# Mutating an antibody Fv against an Imm33 domain-containing protein

Our target was the immunity protein Imm33 domain-containing protein from Actinomycetes.

Target sequence: MTQRPEYLEGAGGVIASRRILDGTARLAWAVRERSVNPQDNGWRFFSDADDDEYLNDASNLAVADFNTVARIEPAVIGIYSLPVGADLQLVRDGDRRRWVDNHTGAEVAL

Starting Fv, numbered sequentially along each chain: VH: QVQLVQSGAEVKKPGASVKVSCKASGYTFTRYAINWMRQAPGQGLEWMGWIKLNNGKTTYADKFQGRVTFTLDTSISTAYMELSRLRSDDTAVYYCARDLSFVIKMLFYWGQGTLVTVSS VL: DVVMTQSPLSLPVTLGQPASISCRSSQSHVSSDGLTWLHWYLQKPGQSPQLLIYLVSLRASGVPDRFSGSGSGTDFTLKISRVEAEDVGVYYCMQVLKGLYTFGQGTKLEIK

Predicted starting complex, target first:
């Protein structure tokens, strides 16, 4: 029996680009900021197609369960515990996914 | 904590320009915008536009397009608002403010305000 | 061009009595997933504005539970269940739509 990817029980809610949730673009960028309500864990997820105009329109964003995003892109599980201020780029190297800190350009050790 | 401190009051003649500074301190996430508002004596708040801290991209309210310019000096964490060809009805308190969330836009951190008086 | 219309513009209230302020937007900002960037600010005399209610109904840190917000679509309401002396000031609604920030005209609350 094949084990499914793990999910974080009680991980909370996030804000994500609809393009990620709709499957029309890939998750490429993750930011953790201060929560805006008790259900919000502070994670914000953006696709490789999102620009400032797209992100300035609330209809292009959605509140989602963290684990819904984790089902789409399991790499987010590894960054869950990173503190507020995280600003990370998801880089695909063949089959490997790695996170790069946007401030330093260095791969994040997880 | 994030704190926004503005430059002091200014007195200007019609036709001049004014440049107001807004210095940010504390941890500032680079993808935030600084918004500029003004409030004429006895009047309501009026949004003038914003500038993004990471790339200097700007949006100006239509009313101010062509007269206002926002700039940054990132080395000292300071945003500037310059308003040109001043008229007496530009007399107002000018505020800078930053959103709490860089995604959900809600002005949370406010500067103390800068009074600009335009009189002949 | 979004227009935010507040009513009333002047609100004299007896201490301990309820108060209600309405705000109407000329354009809806309702996402199907529930994000509505509609906020309320209080400007006390001689001070900068401060966030009071965000996302229609959520109280900012330190705001007493006698303040509540509600509404949807184009119509929003701020309520104060029991007005206190410290509540005097000018109340503004503000909507963000496609990167544009629009304030209502303000409602001056004062104790009569």

The structures and outcomes I describe were predicted by computation, and none was verified by measurement.

1. The first candidate carried VH V103S. In the starting design, our first template, this CDR-H3 valine rested against the target's Arg44 and Phe46. Introducing V103S was predicted to lower binding sharply, so the template stayed. The complex could no longer be modelled with confidence. Serine is smaller and more polar than valine, and probably could not cover the aromatic ring and arginine stem as well.

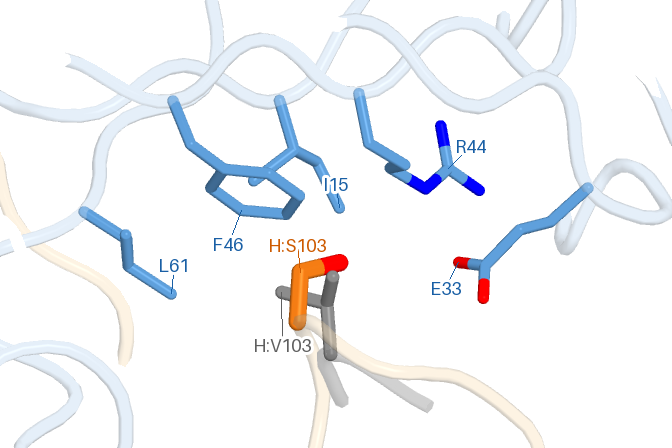
VH V103S near target Arg44 and Phe46, with the old side chain in gray, the new one in orange and target residues in blue. Only one of the repeated predictions is pictured each time, with dashes for its possible hydrogen bonds; some don't hold up in repeat predictions, and the text doesn't count them.

2. Next came VL L35R, at a CDR-L1 leucine that touched target Leu61. Put simply, L35R made the binder stick less tightly in the prediction, and it was dropped. No reliable binding arrangement emerged. My reading is that a long, charged side chain was a poor partner for a hydrophobic patch.

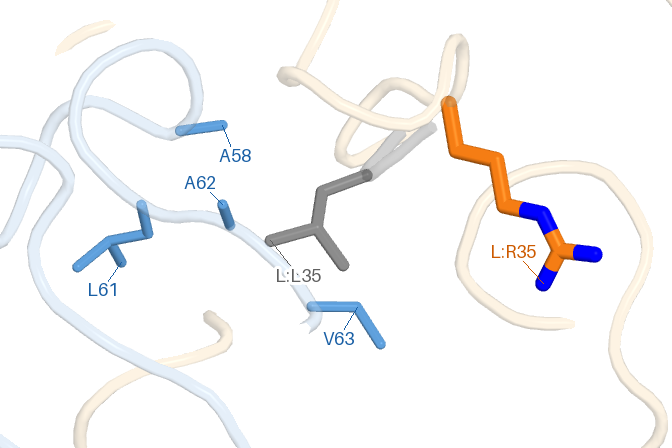
VL L35R beside target Ala58, Leu61, Ala62 and Val63.

3. VH L100F changed a CDR-H3 leucine that only grazed target Arg34. Following this mutation, the binder was expected to bind more tightly, and it became the template. The phenylalanine now lay against that arginine, its flat ring plausibly offering a broader contact surface than the branched leucine had.

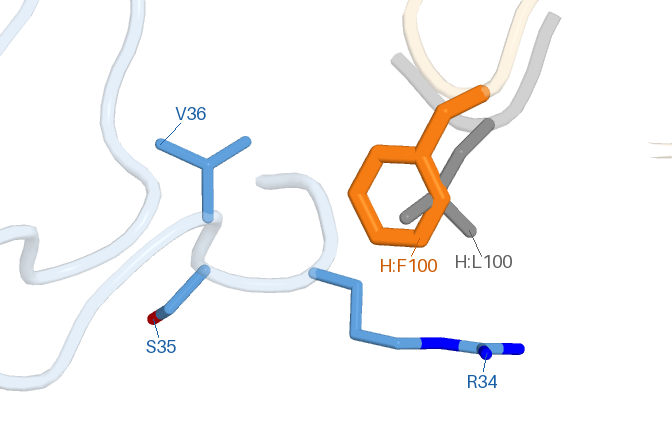
VH L100F beside target Arg34, Ser35 and Val36.

4. VH A33G removed a methyl group from a CDR-H1 residue with no consistent target contact. Against the target, this candidate was predicted to perform worse than the template, and it was set aside. The glycine made no consistent contact either, but other residues changed partners. VH Lys52 lost its salt bridge to target Asp52, VL Leu35 traded target Ile15 for Ala62, and VH Phe100 reached target Ser35. Glycine may have loosened the loop and acted indirectly.

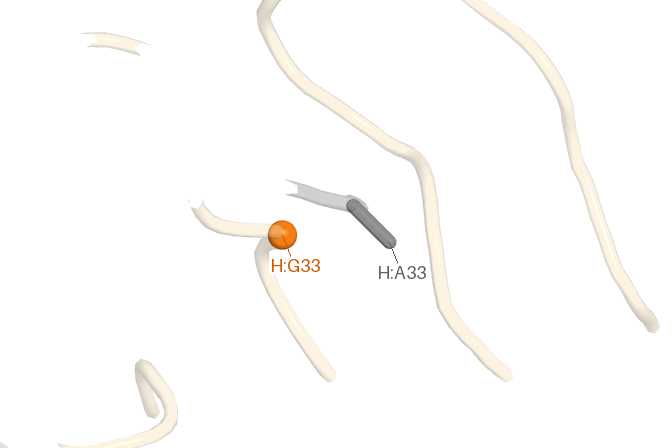
VH A33G, with no target residue near enough to be drawn.

5. VL Y54N replaced a CDR-L2 tyrosine that leaned on target Val36 and hydrogen-bonded to its backbone. If I had to sum up the predicted effect in a word, it would be neutral, and the template kept its tyrosine. Asparagine hardly reached that valine, but VH Ser101 settled against target Glu33 and VL Leu58 against target Asn37, perhaps offsetting the loss.

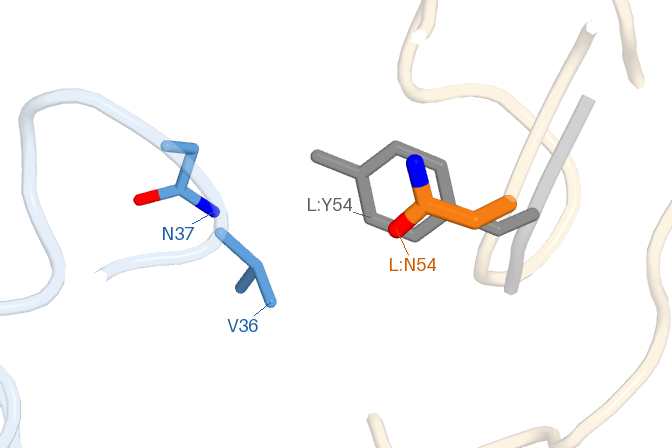
VL Y54N beside target Val36 and Asn37.

6. This candidate combined VH Y32Q with VL W37F. The CDR-H1 tyrosine had brushed target Glu33, while the framework tryptophan had covered target Asn56, Asp57, Ala58 and Leu61. Introducing the pair raised predicted binding, and both entered the template. The glutamine had no lasting target contact, and the phenylalanine retained only Ala58. Elsewhere, VH Ser101 gained packing against target Glu33, and VH Ile104 lost target Ile15. These contacts did not readily explain the gain, and neither mutation was tested alone.

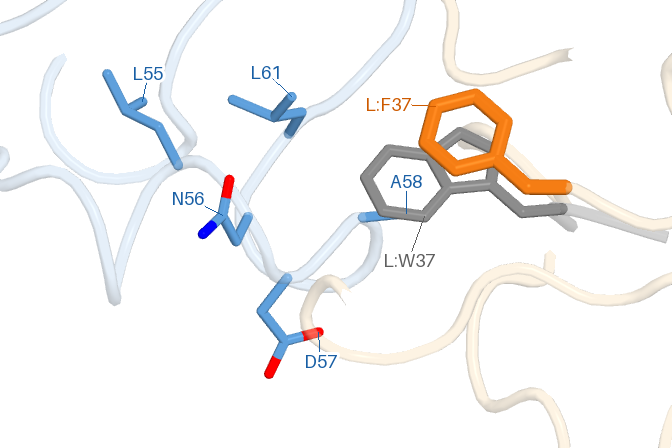
VL W37F near target Asn56, Asp57, Ala58 and Leu61.

7. VH F100Y added a hydroxyl to the ring that lay against target Arg34 and Val36. Put simply, the binder was predicted to stick about as before, so phenylalanine stayed. Tyrosine kept both contacts and hydrogen-bonded to target Arg34 and the backbone of target Ser35, while VL Ser31 gained a hydrogen bond to target Arg18. The new bonds may only have repaid the cost of taking polar groups out of water.

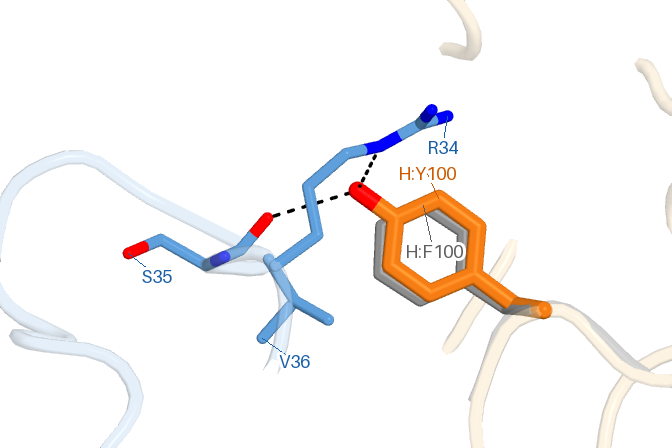
VH F100Y beside target Arg34, Ser35 and Val36.

8. In CDR-L3, VL G99D replaced a glycine that shared a backbone-to-backbone hydrogen bond with target Asn56. Following G99D, the binder was expected to bind far less tightly than the template, which was retained. Aspartate touched that asparagine, but the hydrogen bond was gone. The close backbone approach probably depended on glycine's small size or conformational freedom.

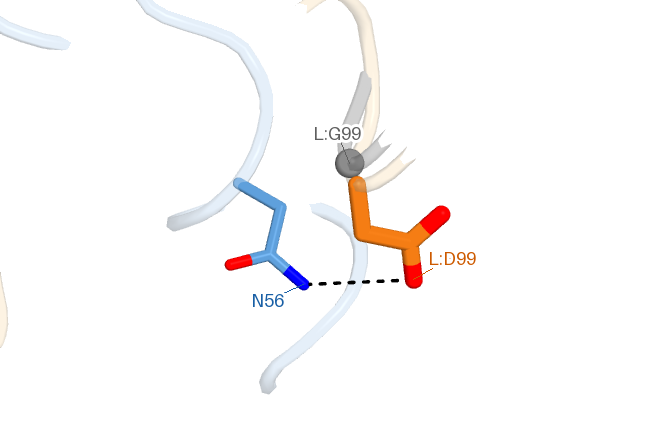
VL G99D beside target Asn56.

9. VH F100L put the original leucine back in place of the ring contacting target Arg34 and Val36. Against the target, this candidate performed far worse than the template in the prediction, and it was discarded. Leucine only skimmed both residues, and packing was lost between VH Ser101 and target Glu33 and between VL Leu55 and target Val36. New contacts from VH Phe102 and VH Ile104 apparently could not compensate, which again suggested a need for the ring.

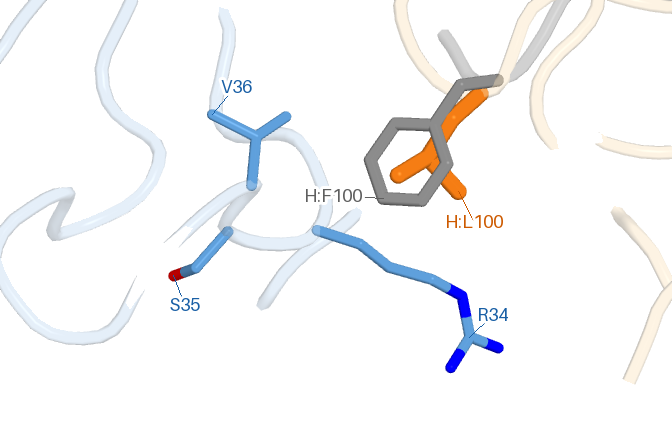
VH F100L beside target Arg34, Ser35 and Val36.

10. VH R31K exchanged one positive residue for another in CDR-H1. The arginine had rested on target Trp29 and formed a salt bridge with target Asp87. If I had to sum up the prediction in two words, they would be far worse, and arginine stayed. Lysine preserved both interactions, so the local contacts offered no explanation. Among several shifts elsewhere, VH Ile104 and VL Leu55 both lost target Val36. Possibly arginine's flat guanidinium group suited the tryptophan and aspartate better than a simple amine did.

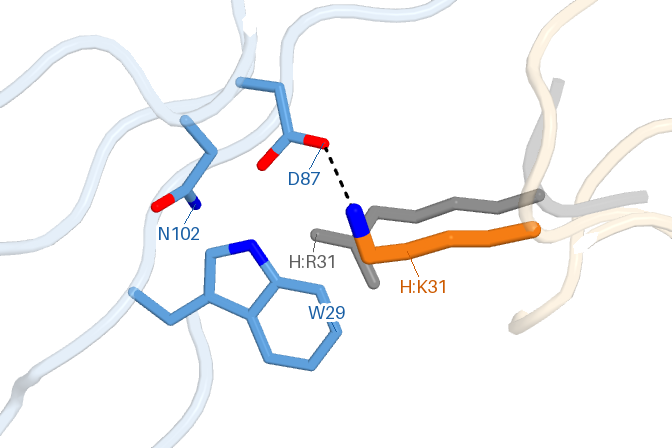
VH R31K near target Trp29, Asp87 and Asn102.

11. VH S101F altered a CDR-H3 serine that sat against target Glu33 and hydrogen-bonded to it. Introducing S101F greatly lowered predicted binding, leaving the template unchanged. There was no trustworthy complex to inspect. Phenylalanine's side chain could not supply that hydrogen bond, and its bulk likely crowded the site.

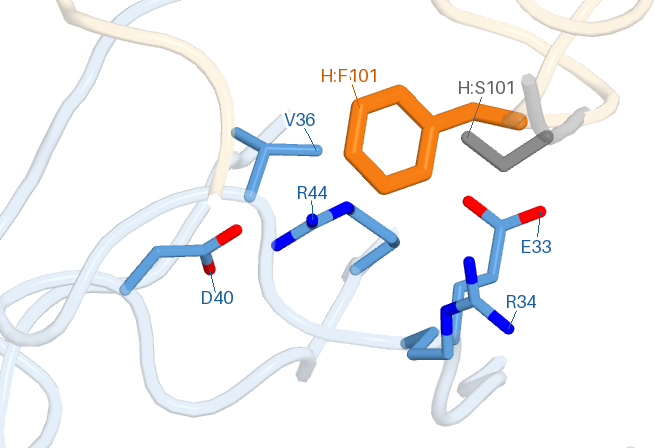
VH S101F near target Glu33, Arg34, Val36, Asp40 and Arg44.

12. VH K105S shortened a CDR-H3 lysine that made only glancing contact with target Asn56. Put simply, K105S was predicted to make the binder stick much less tightly than the template, and it was not kept. The Fv could not be placed confidently. So faint a contact hardly explained this, though the lysine may have supported the loop's shape or complemented the target's negative charge.

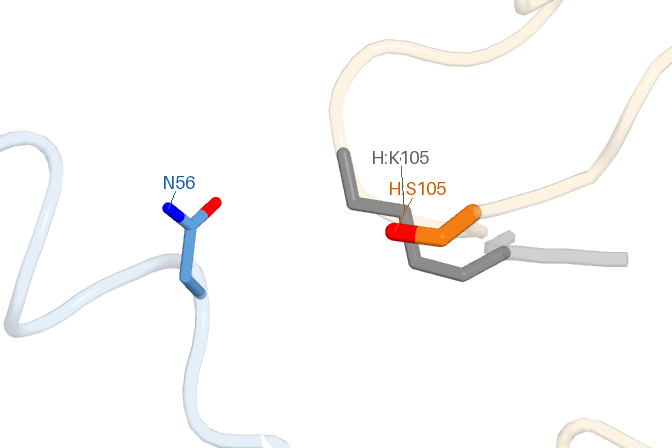
VH K105S beside target Asn56.

13. VH F100Q came together with VL L35M. In the template, the phenylalanine contacted target Arg34 and Val36, and the leucine contacted target Ile15. Following these mutations, the binder was expected to bind far less tightly, and neither was carried forward. Methionine reached target Ile15, Leu61 and Val63, whereas glutamine merely brushed target Arg34 and Ser35. VH Ser101 and VL Leu55 lost the same packing as with VH F100L. That made the missing ring my main suspect, although methionine's own effect was not isolated.

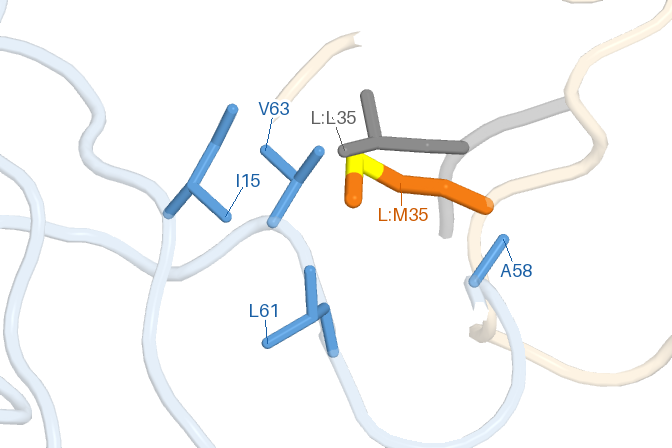
VL L35M near target Ile15, Ala58, Leu61 and Val63.

14. VH R31N was paired with VL T36S. The arginine had engaged target Trp29 and Asp87, while the CDR-L1 threonine had no regular target contact. Against the target, this candidate was predicted to perform far worse than the template, which stood. No dependable structure of the complex resulted. Short, neutral asparagine could not form the salt bridge, which was a likely cause, but I could not exclude a contribution from VL T36S.

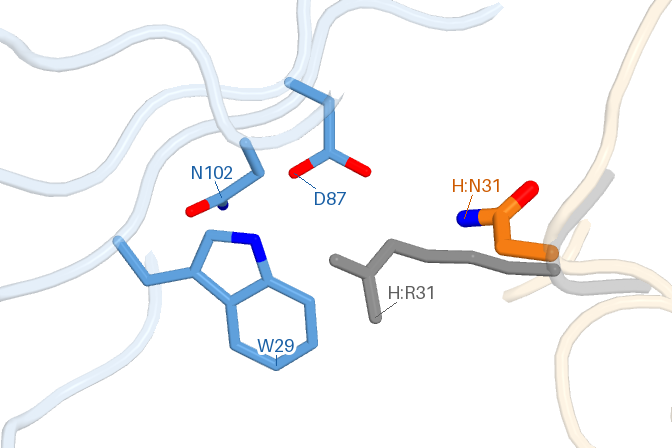
VH R31N laid onto the template's pose, near target Trp29, Asp87 and Asn102.

The best design overall was candidate 6, carrying VH Y32Q, VH L100F and VL W37F. It was predicted to bind far better than the starting Fv, and its interface was modelled with confidence.

Final sequence: VH: QVQLVQSGAEVKKPGASVKVSCKASGYTFTRQAINWMRQAPGQGLEWMGWIKLNNGKTTYADKFQGRVTFTLDTSISTAYMELSRLRSDDTAVYYCARDFSFVIKMLFYWGQGTLVTVSS VL: DVVMTQSPLSLPVTLGQPASISCRSSQSHVSSDGLTFLHWYLQKPGQSPQLLIYLVSLRASGVPDRFSGSGSGTDFTLKISRVEAEDVGVYYCMQVLKGLYTFGQGTKLEIK

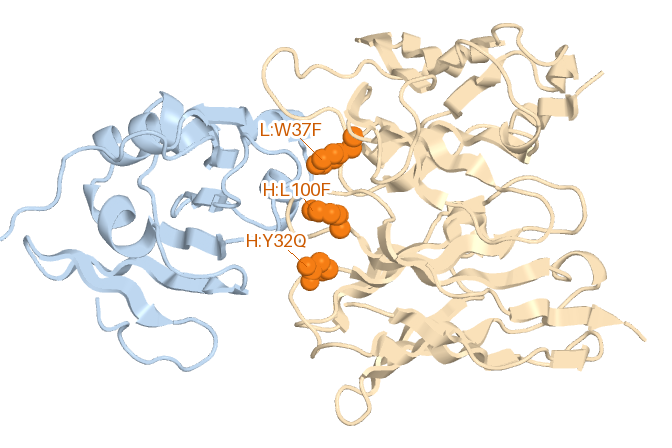
The whole final complex, with the target in pale blue, the binder in pale orange and the side chains changed by VH Y32Q, VH L100F and VL W37F as orange spheres.

So what did this target want from a binder? In CDR-H3, the predictions favored an aromatic ring at VH 100 against target Arg34 and Val36, with phenylalanine and tyrosine about equal. They also favored a small hydrogen-bonding residue at VH 101 for target Glu33, and hydrophobic valine at VH 103 against target Arg44 and Phe46. Arginine was preferred at VH 31, even over lysine, and glycine at VL 99. Leucine suited VL 35 better than arginine, while VL 54 tolerated asparagine. VH Gln32 and VL Phe37 were supported only as a pair.

Other parts of the modelled interface were never varied. VH Phe102 met target Trp29, Phe46 and Leu55, while VH Ile104 and VL Leu55 met target Val36. Salt bridges joined VH Lys52, VL Asp33 and VL Lys98 to target Asp52, Arg18 and Asp57, respectively.

The predictions argued against losing the ring at VH 100, adding bulk at VH 101 or VL 99, and placing polar side chains on the hydrophobic patches. They also favored keeping VH Ala33 and VH Lys105, however little those residues touched the target.